# Mutating a nanobody against a Y3-like glycan binding protein

The surface this nanobody covers is a spread of beta strands with adjoining loops, where aromatic side chains lie among acidic and basic ones. It belongs to a glycan binding protein Y3-like domain-containing protein from leotiomyceta.

Target sequence: MKTTTILATLAVVLGASIDGVTATCFRSGDIFQDKGNARWHVERACKGYDNQQGFFQGTFAAGESKYTCVQGSTTQKYDITVRNENTNAAIDLNDDDCVLRLHNEINGCDHGGDSTVSGWRFIVDPNNGIC

Starting nanobody: QVQLVESGGGSVQPGESLRLSCQASGRLSDFLTVAWYRQAPGKQRELVARITYQGKTIYGDSAWGRFTISRDNTRNTVYLQMTSLNVEDTAVYYCNGERRSPGIPGILEDYWGRGTQVTVSS

This is the structural model for those sequences.
Amino acid sequence: MKTTTILATLAVVLGASIDGVTATCFRSGDIFQDKGNARWHVERACKGYDNQQGFFQGTFAAGESKYTCVQGSTTQKYDITVRNENTNAAIDLNDDDCVLRLHNEINGCDHGGDSTVSGWRFIVDPNNGIC
Amino acid sequence: QVQLVESGGGSVQPGESLRLSCQASGRLSDFLTVAWYRQAPGKQRELVARITYQGKTIYGDSAWGRFTISRDNTRNTVYLQMTSLNVEDTAVYYCNGERRSPGIPGILEDYWGRGTQVTVSS
């Protein structure tokens, strides 16, 4: 029997940003124990569930940051932040865009991410401990 | 009243090193993040480095490989160690901190220092 080993080269594309976009991953600290669970909590925070408004739904005032802590497991929490970087306008964040952008910080970054995209900052940060 | 105060700026020649300090008047652990930004004349402010309350770090493109951010909770201070400085590093360096609002759950408050000048010239 011949065992064929397929070497998959994963090219990590680090976003380089001048001023508008920083697609960056944390380089150390806790790794997501369960990315599926983290994505699920993001969906609830962005879209709501069970007739409750999601934490990030609605209008962000000019320059406003919203932060929440979500207990992901008995030992891991998620520190999640969204900021409207526009200092001149209140902007409503579209629910699907909220999900997409926060999911990118999970899917692209084993230690979590902190990215700035199109005048918004998105952070999902897995940390040891309890909220 | 919480304040962030930068120090350690100055004039140096290319290739030299500097260490900047950002001291918080309150507990450093109350900040979710502390960051160094810089702004050169005629340019937009840019991220240099950020450190979280758990010690996780992110670096901007201008800092990679040359600068190190660190924190000392016993001194309530965040440091930026800068090495291999060049003339393009000339800027005002600002400390920024993001702290939970004591009055509004879920809202972060930004704190900014006054800045410290770094000048790299031959």

The structures and binding effects described here may be plausible, but all are computed rather than measured. Numbering runs sequentially along each chain, without an antibody scheme. Each candidate is made from the best design so far, which I call the baseline.

## Candidate 1: R50I and K56I

Against the baseline, R50I/K56I is predicted to bind far worse. In the binder's CDR2, Arg50 forms a salt bridge with target Asp114. Binder Lys56 pairs with target Asp125, lies against Phe26, Ser28 and Gly29, and hydrogen bonds to the His111 and Pro126 backbones. Isoleucine can supply none of those polar interactions, a likely cause, although the variant has no reliable pose.

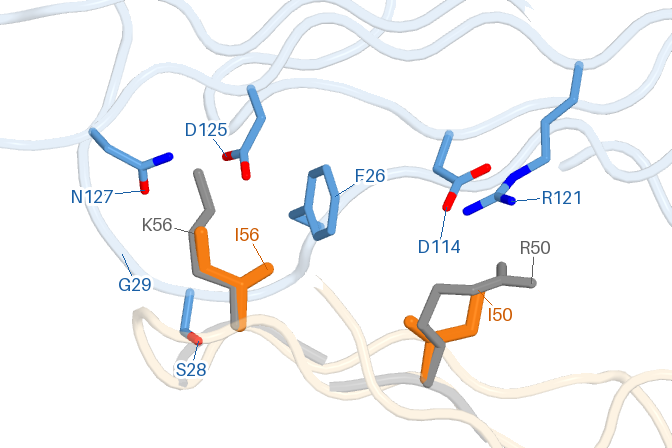
R50I and K56I laid onto the earlier pose near target Asp114 and Asp125, with old side chains gray, new ones orange and target residues blue. Here and below, any dashes link polar atoms that lie close in one sampled model; the text counts only contacts that most of the models share.

## Candidate 2: I58Y and Y59E

I58Y/Y59E is expected to bind much less avidly than the baseline. In CDR2, Ile58 rests on target Thr24, Cys25, Phe26 and Asp114. Tyrosine adds a hydrogen bond to Asp114 but loses Cys25, while binder position 59 gives up a marginal touch on target Thr24. Either the bulky ring or the new charge could be responsible.

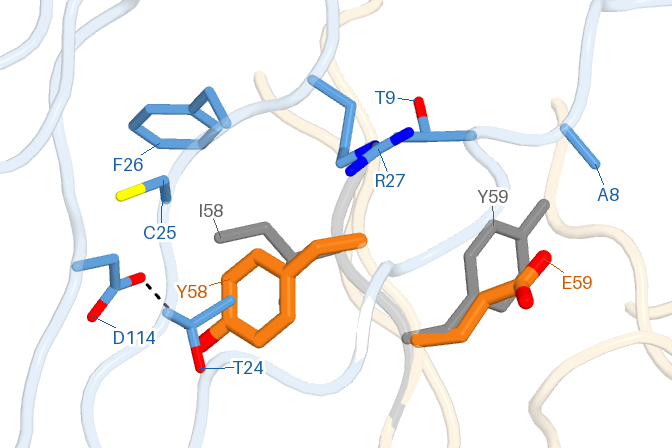
I58Y and Y59E near target Thr24, Cys25, Phe26 and Asp114.

## Candidate 3: K56R and I58L

In silico, the affinity of K56R/I58L declines sharply. Binder Arg56 keeps the salt bridge to target Asp125 but trades the His111 hydrogen bond for bonds to Ser28 and Asn127. Binder Leu58 loses target Cys25. Both mutations are conservative, which suggests that exact shape matters at one or both positions.

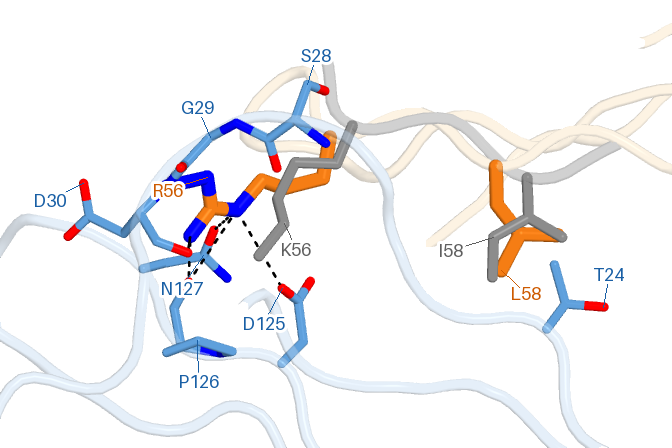
K56R and I58L near target Thr24, Ser28, Asp125 and Asn127.

## Candidate 4: T52V

Predicted binding for T52V is far worse than the baseline's. Thr52 in CDR2 sits against target Phe26. Valine is nearly the same shape but lacks the hydroxyl, so polarity may matter here, though there is no trustworthy pose to check.

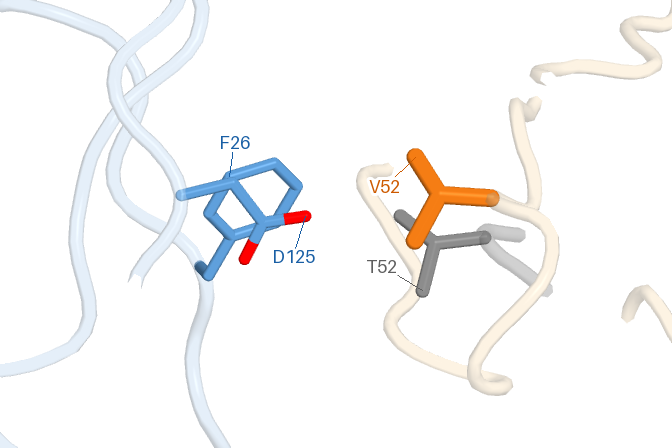
T52V beside target Phe26 and Asp125.

## Candidate 5: I58M and G106D

I58M/G106D is expected to bind more avidly, and becomes the baseline. Binder Met58 keeps all of isoleucine's partners, including target Cys25. Asp106 in CDR3 retains a backbone hydrogen bond with target Tyr67 and adds contact with Phe55.

Elsewhere, binder Thr57 gains a backbone bond with target Arg27, and binder Arg50 settles against target Asp114. Flexible, unbranched methionine may let CDR2 seat better, but this pair cannot assign the credit.

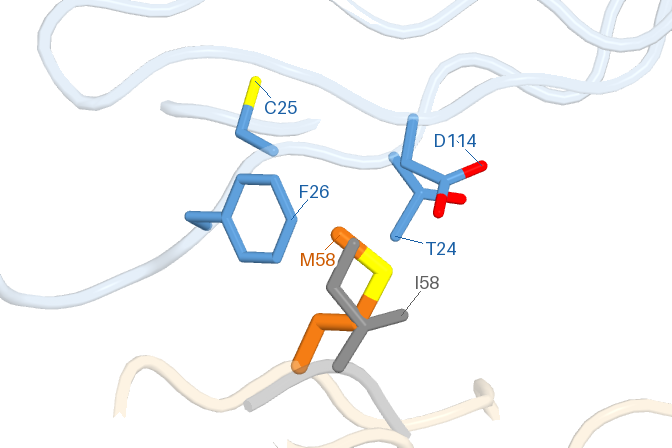
I58M among target Thr24, Cys25, Phe26 and Asp114.

## Candidate 6: T33S

Computed affinity improves with T33S, which is carried forward. Thr33 in CDR1 only grazes target Arg121, and the smaller serine makes no consistent contact. Binder Arg50 also loses its packing against target Asp114, while keeping the salt bridge. These contacts do not explain the gain.

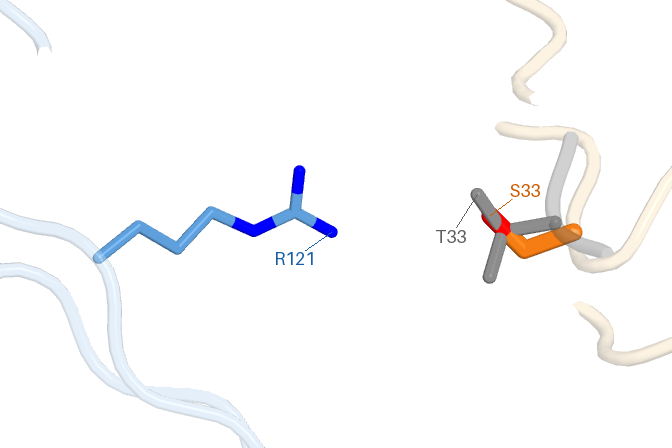
T33S near target Arg121.

## Candidate 7: T52E

Set against the baseline, T52E is predicted to be equivalent, and is not kept. Glutamate still meets target Phe26, but sits near the like-charged Asp125, and binder Thr57 loses a backbone hydrogen bond to target Ser28. Given valine's result on an earlier baseline, polarity may count for more than shape here.

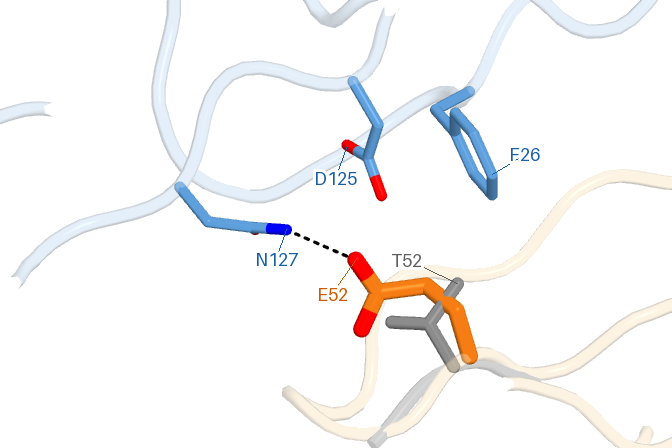
T52E near target Phe26, Asp125 and Asn127.

## Candidate 8: Y53G

Y53G is expected to bind less avidly than the baseline. Tyr53 in CDR2 hydrogen bonds to target Lys77 and Asp79 and leans on the latter. Glycine loses all of this, and binder Gln54 loses its bond to the backbone of target Asn128. Tyrosine's reach and hydroxyl appear to suit this charged patch.

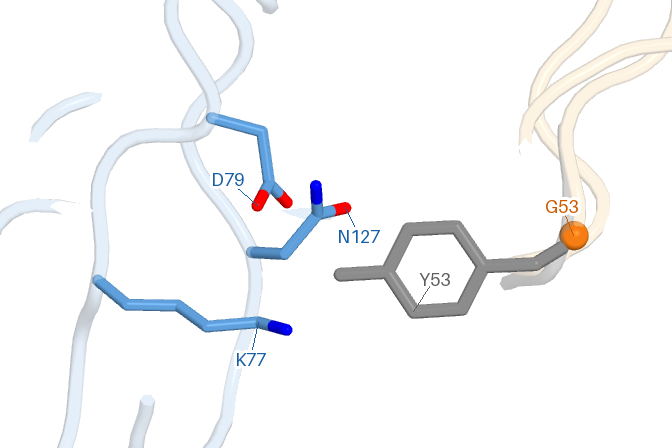
Y53G near target Lys77, Asp79 and Asn127.

## Candidate 9: K56H and L108F

Modelled affinity drops steeply with K56H/L108F. No dependable pose emerges, but histidine, shorter than lysine and mostly neutral, is probably a poor partner for target Asp125. Leu108 in CDR3 normally fits against target Ser65 and Tyr67, where phenylalanine could also be too bulky.

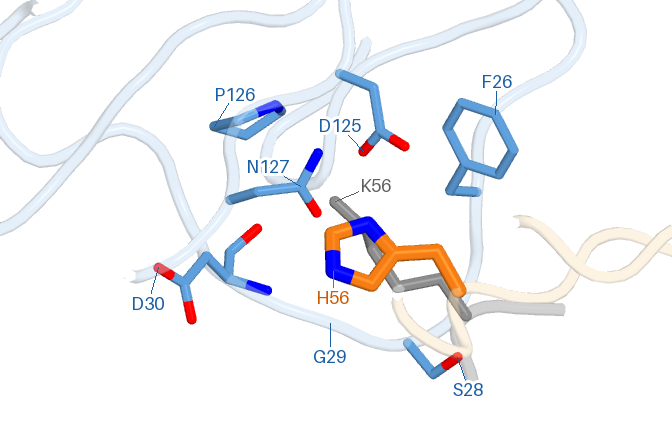
K56H near target Phe26, Asp125 and Pro126.

## Candidate 10: K56I and I107P

K56I/I107P is predicted to bind far worse than the baseline, again without a reliable pose. Isoleucine removes the charge facing target Asp125. Proline replaces the CDR3 residue lying against target Glu64 and restricts the backbone. Either could hurt.

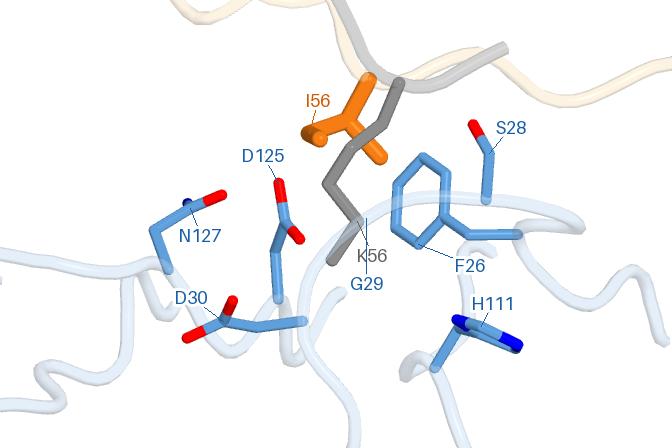
K56I near target Phe26, His111 and Asp125.

## Candidate 11: Q54K and T57Y

Q54K/T57Y is expected to bind more avidly, so both CDR2 mutations join the baseline. Lys54, like glutamine, contacts target Asn127 and the Asn128 backbone. Binder Tyr57 keeps its backbone hydrogen bonds to target Arg27 and Ser28 and now also packs against both. That added surface is a plausible explanation, though lysine's charge may contribute.

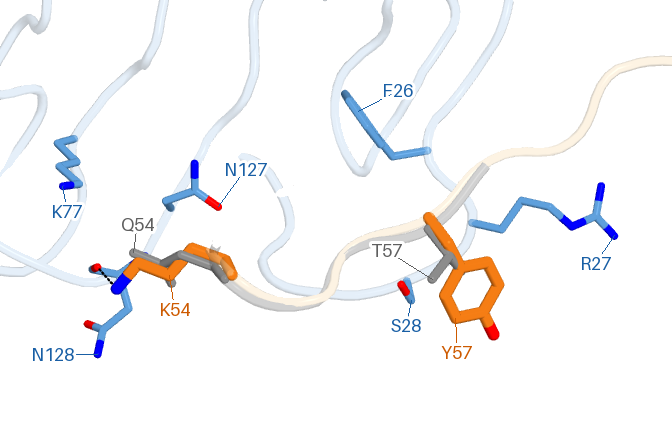
Q54K and T57Y near target Arg27, Ser28, Asn127 and Asn128.

## Candidate 12: D106G

In silico, the affinity of D106G is on par with the baseline, so Asp106 stays. Glycine loses target Phe55 but preserves the backbone bond with Tyr67. The aspartate side chain looks dispensable, which points to I58M as the likelier source of candidate 5's gain.

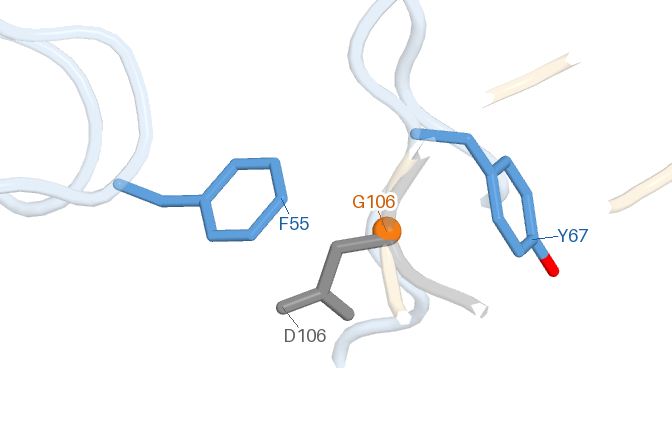
D106G beside target Phe55 and Tyr67.

## Candidate 13: G55Y and P105V

Compared with the baseline, G55Y/P105V has worse predicted binding. Before and after, binder positions 55 and 105 merely brush target Ser28 and Tyr67, respectively, so contacts offer no explanation. Glycine and proline often shape turns, and replacing them may disturb CDR2 or CDR3.

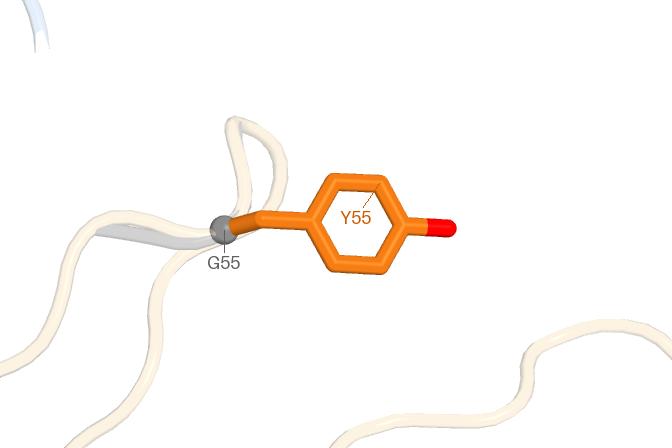
G55Y, with no target residue close enough to draw.

## Candidate 14: R50S and E98N

R50S/E98N is expected to bind much less avidly. The salt bridges from binder Arg50 to target Asp114 and from CDR3's Glu98 to target Arg121 both disappear. Short, neutral side chains apparently cannot serve this pair of opposite charges, though each mutation's share is unknown.

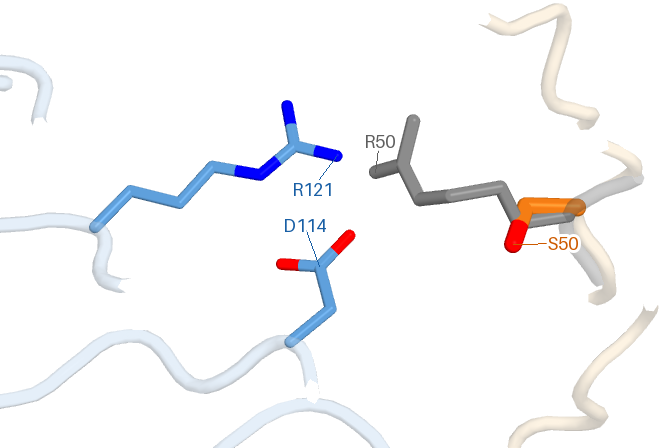
R50S near target Asp114 and Arg121.

## Candidate 15: I107P

Computed affinity declines with I107P alone. Contact with target Glu64 goes, as do the flanking backbone bonds from binder Asp106 to target Tyr67 and binder Leu108 to target Ser65. Proline probably bends CDR3 away from this strand. Candidate 10 falls further, on an earlier baseline, suggesting that K56I does its own damage.

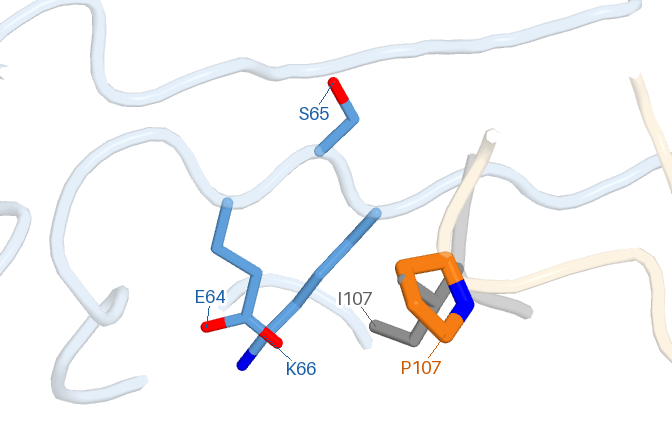
I107P alongside target Glu64, Ser65 and Lys66.

## Candidate 16: D106I

D106I is predicted to bind worse than the baseline. Isoleucine keeps both the contact with target Phe55 and the backbone bond with Tyr67, leaving the decline unexplained by contacts. Since glycine and aspartate both serve, branching at the beta carbon may strain the loop.

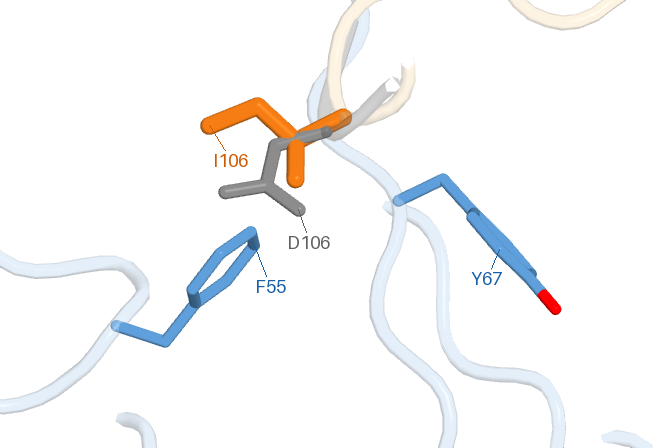
D106I beside target Phe55 and Tyr67.

## Candidate 17: Y57H and D106T

Y57H/D106T is expected to bind less avidly than the baseline. Binder His57 keeps the backbone bonds and adds a hydrogen bond to target Ser28, but loses tyrosine's packing against Arg27 and Ser28. Binder Thr106 retains its contacts but, like isoleucine, is beta-branched. Either change could account for the loss.

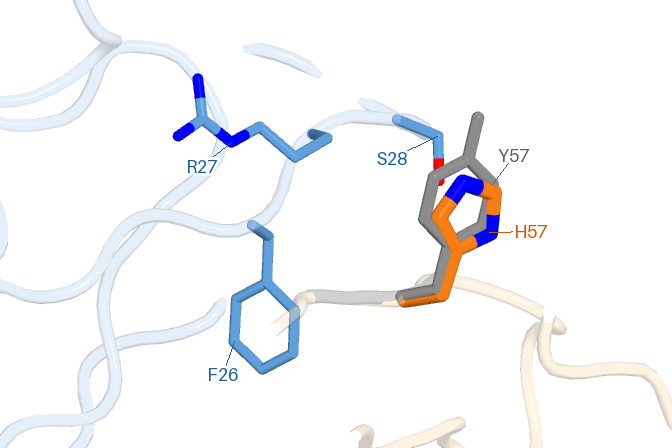
Y57H near target Phe26, Arg27 and Ser28.

## Candidate 18: Y57T and M58I

Modelled affinity falls far below the baseline with the double reversion Y57T/M58I. Binder Thr57 retains only its backbone bond with target Arg27, and binder Ile58 here lacks contact with target Phe26. Together, Tyr57 and Met58 seem to secure this target loop.

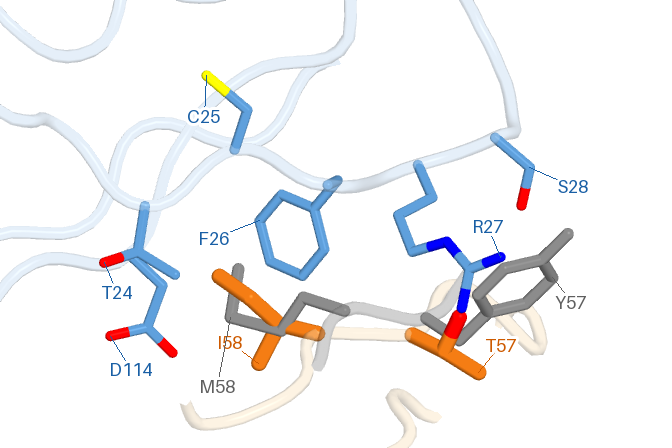
Y57T and M58I near target Phe26, Arg27, Ser28 and Asp114.

## The resulting design

The best design is candidate 11, carrying T33S, Q54K, T57Y, I58M and G106D. It is predicted to bind far better than the start, with a confidently modelled interface.

Final sequence: QVQLVESGGGSVQPGESLRLSCQASGRLSDFLSVAWYRQAPGKQRELVARITYKGKYMYGDSAWGRFTISRDNTRNTVYLQMTSLNVEDTAVYYCNGERRSPGIPDILEDYWGRGTQVTVSS

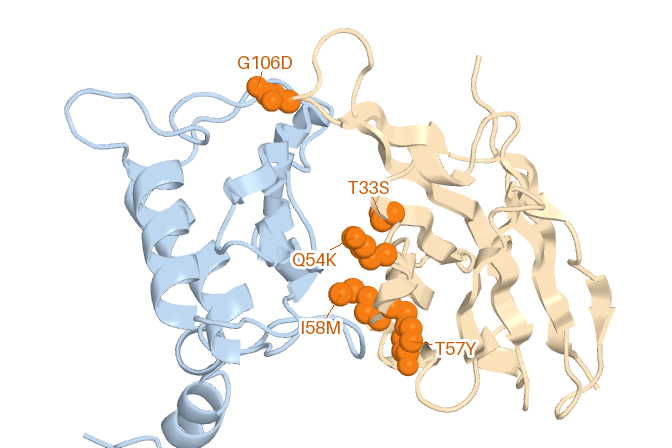
The final complex, with the target pale blue, the binder pale orange and side chains that differ from the start as orange spheres.

## What this target wants from a binder

The predictions favor a CDR2 fitted closely to the target loop from Thr24 to Gly29, with tyrosine at binder position 57, methionine at 58 and a polar residue at 52. They also favor matched polar partners: binder Lys56 with target Asp125, binder Arg50 and Glu98 with target Asp114 and Arg121, and binder Tyr53 with target Lys77 and Asp79. Every candidate replacing Lys56 fares far worse, although each carries a second mutation. Serine is preferred to threonine at binder position 33, for unclear reasons.

In CDR3, the predictions favor backbone pairing of positions 106 and 108 with target Tyr67 and Ser65, with aspartate or glycine at 106. They argue against valine at binder position 52, glycine at 53, isoleucine at 106 and proline at 107, and against removing the salt bridges or replacing the binder's Gly55 and Pro105 together.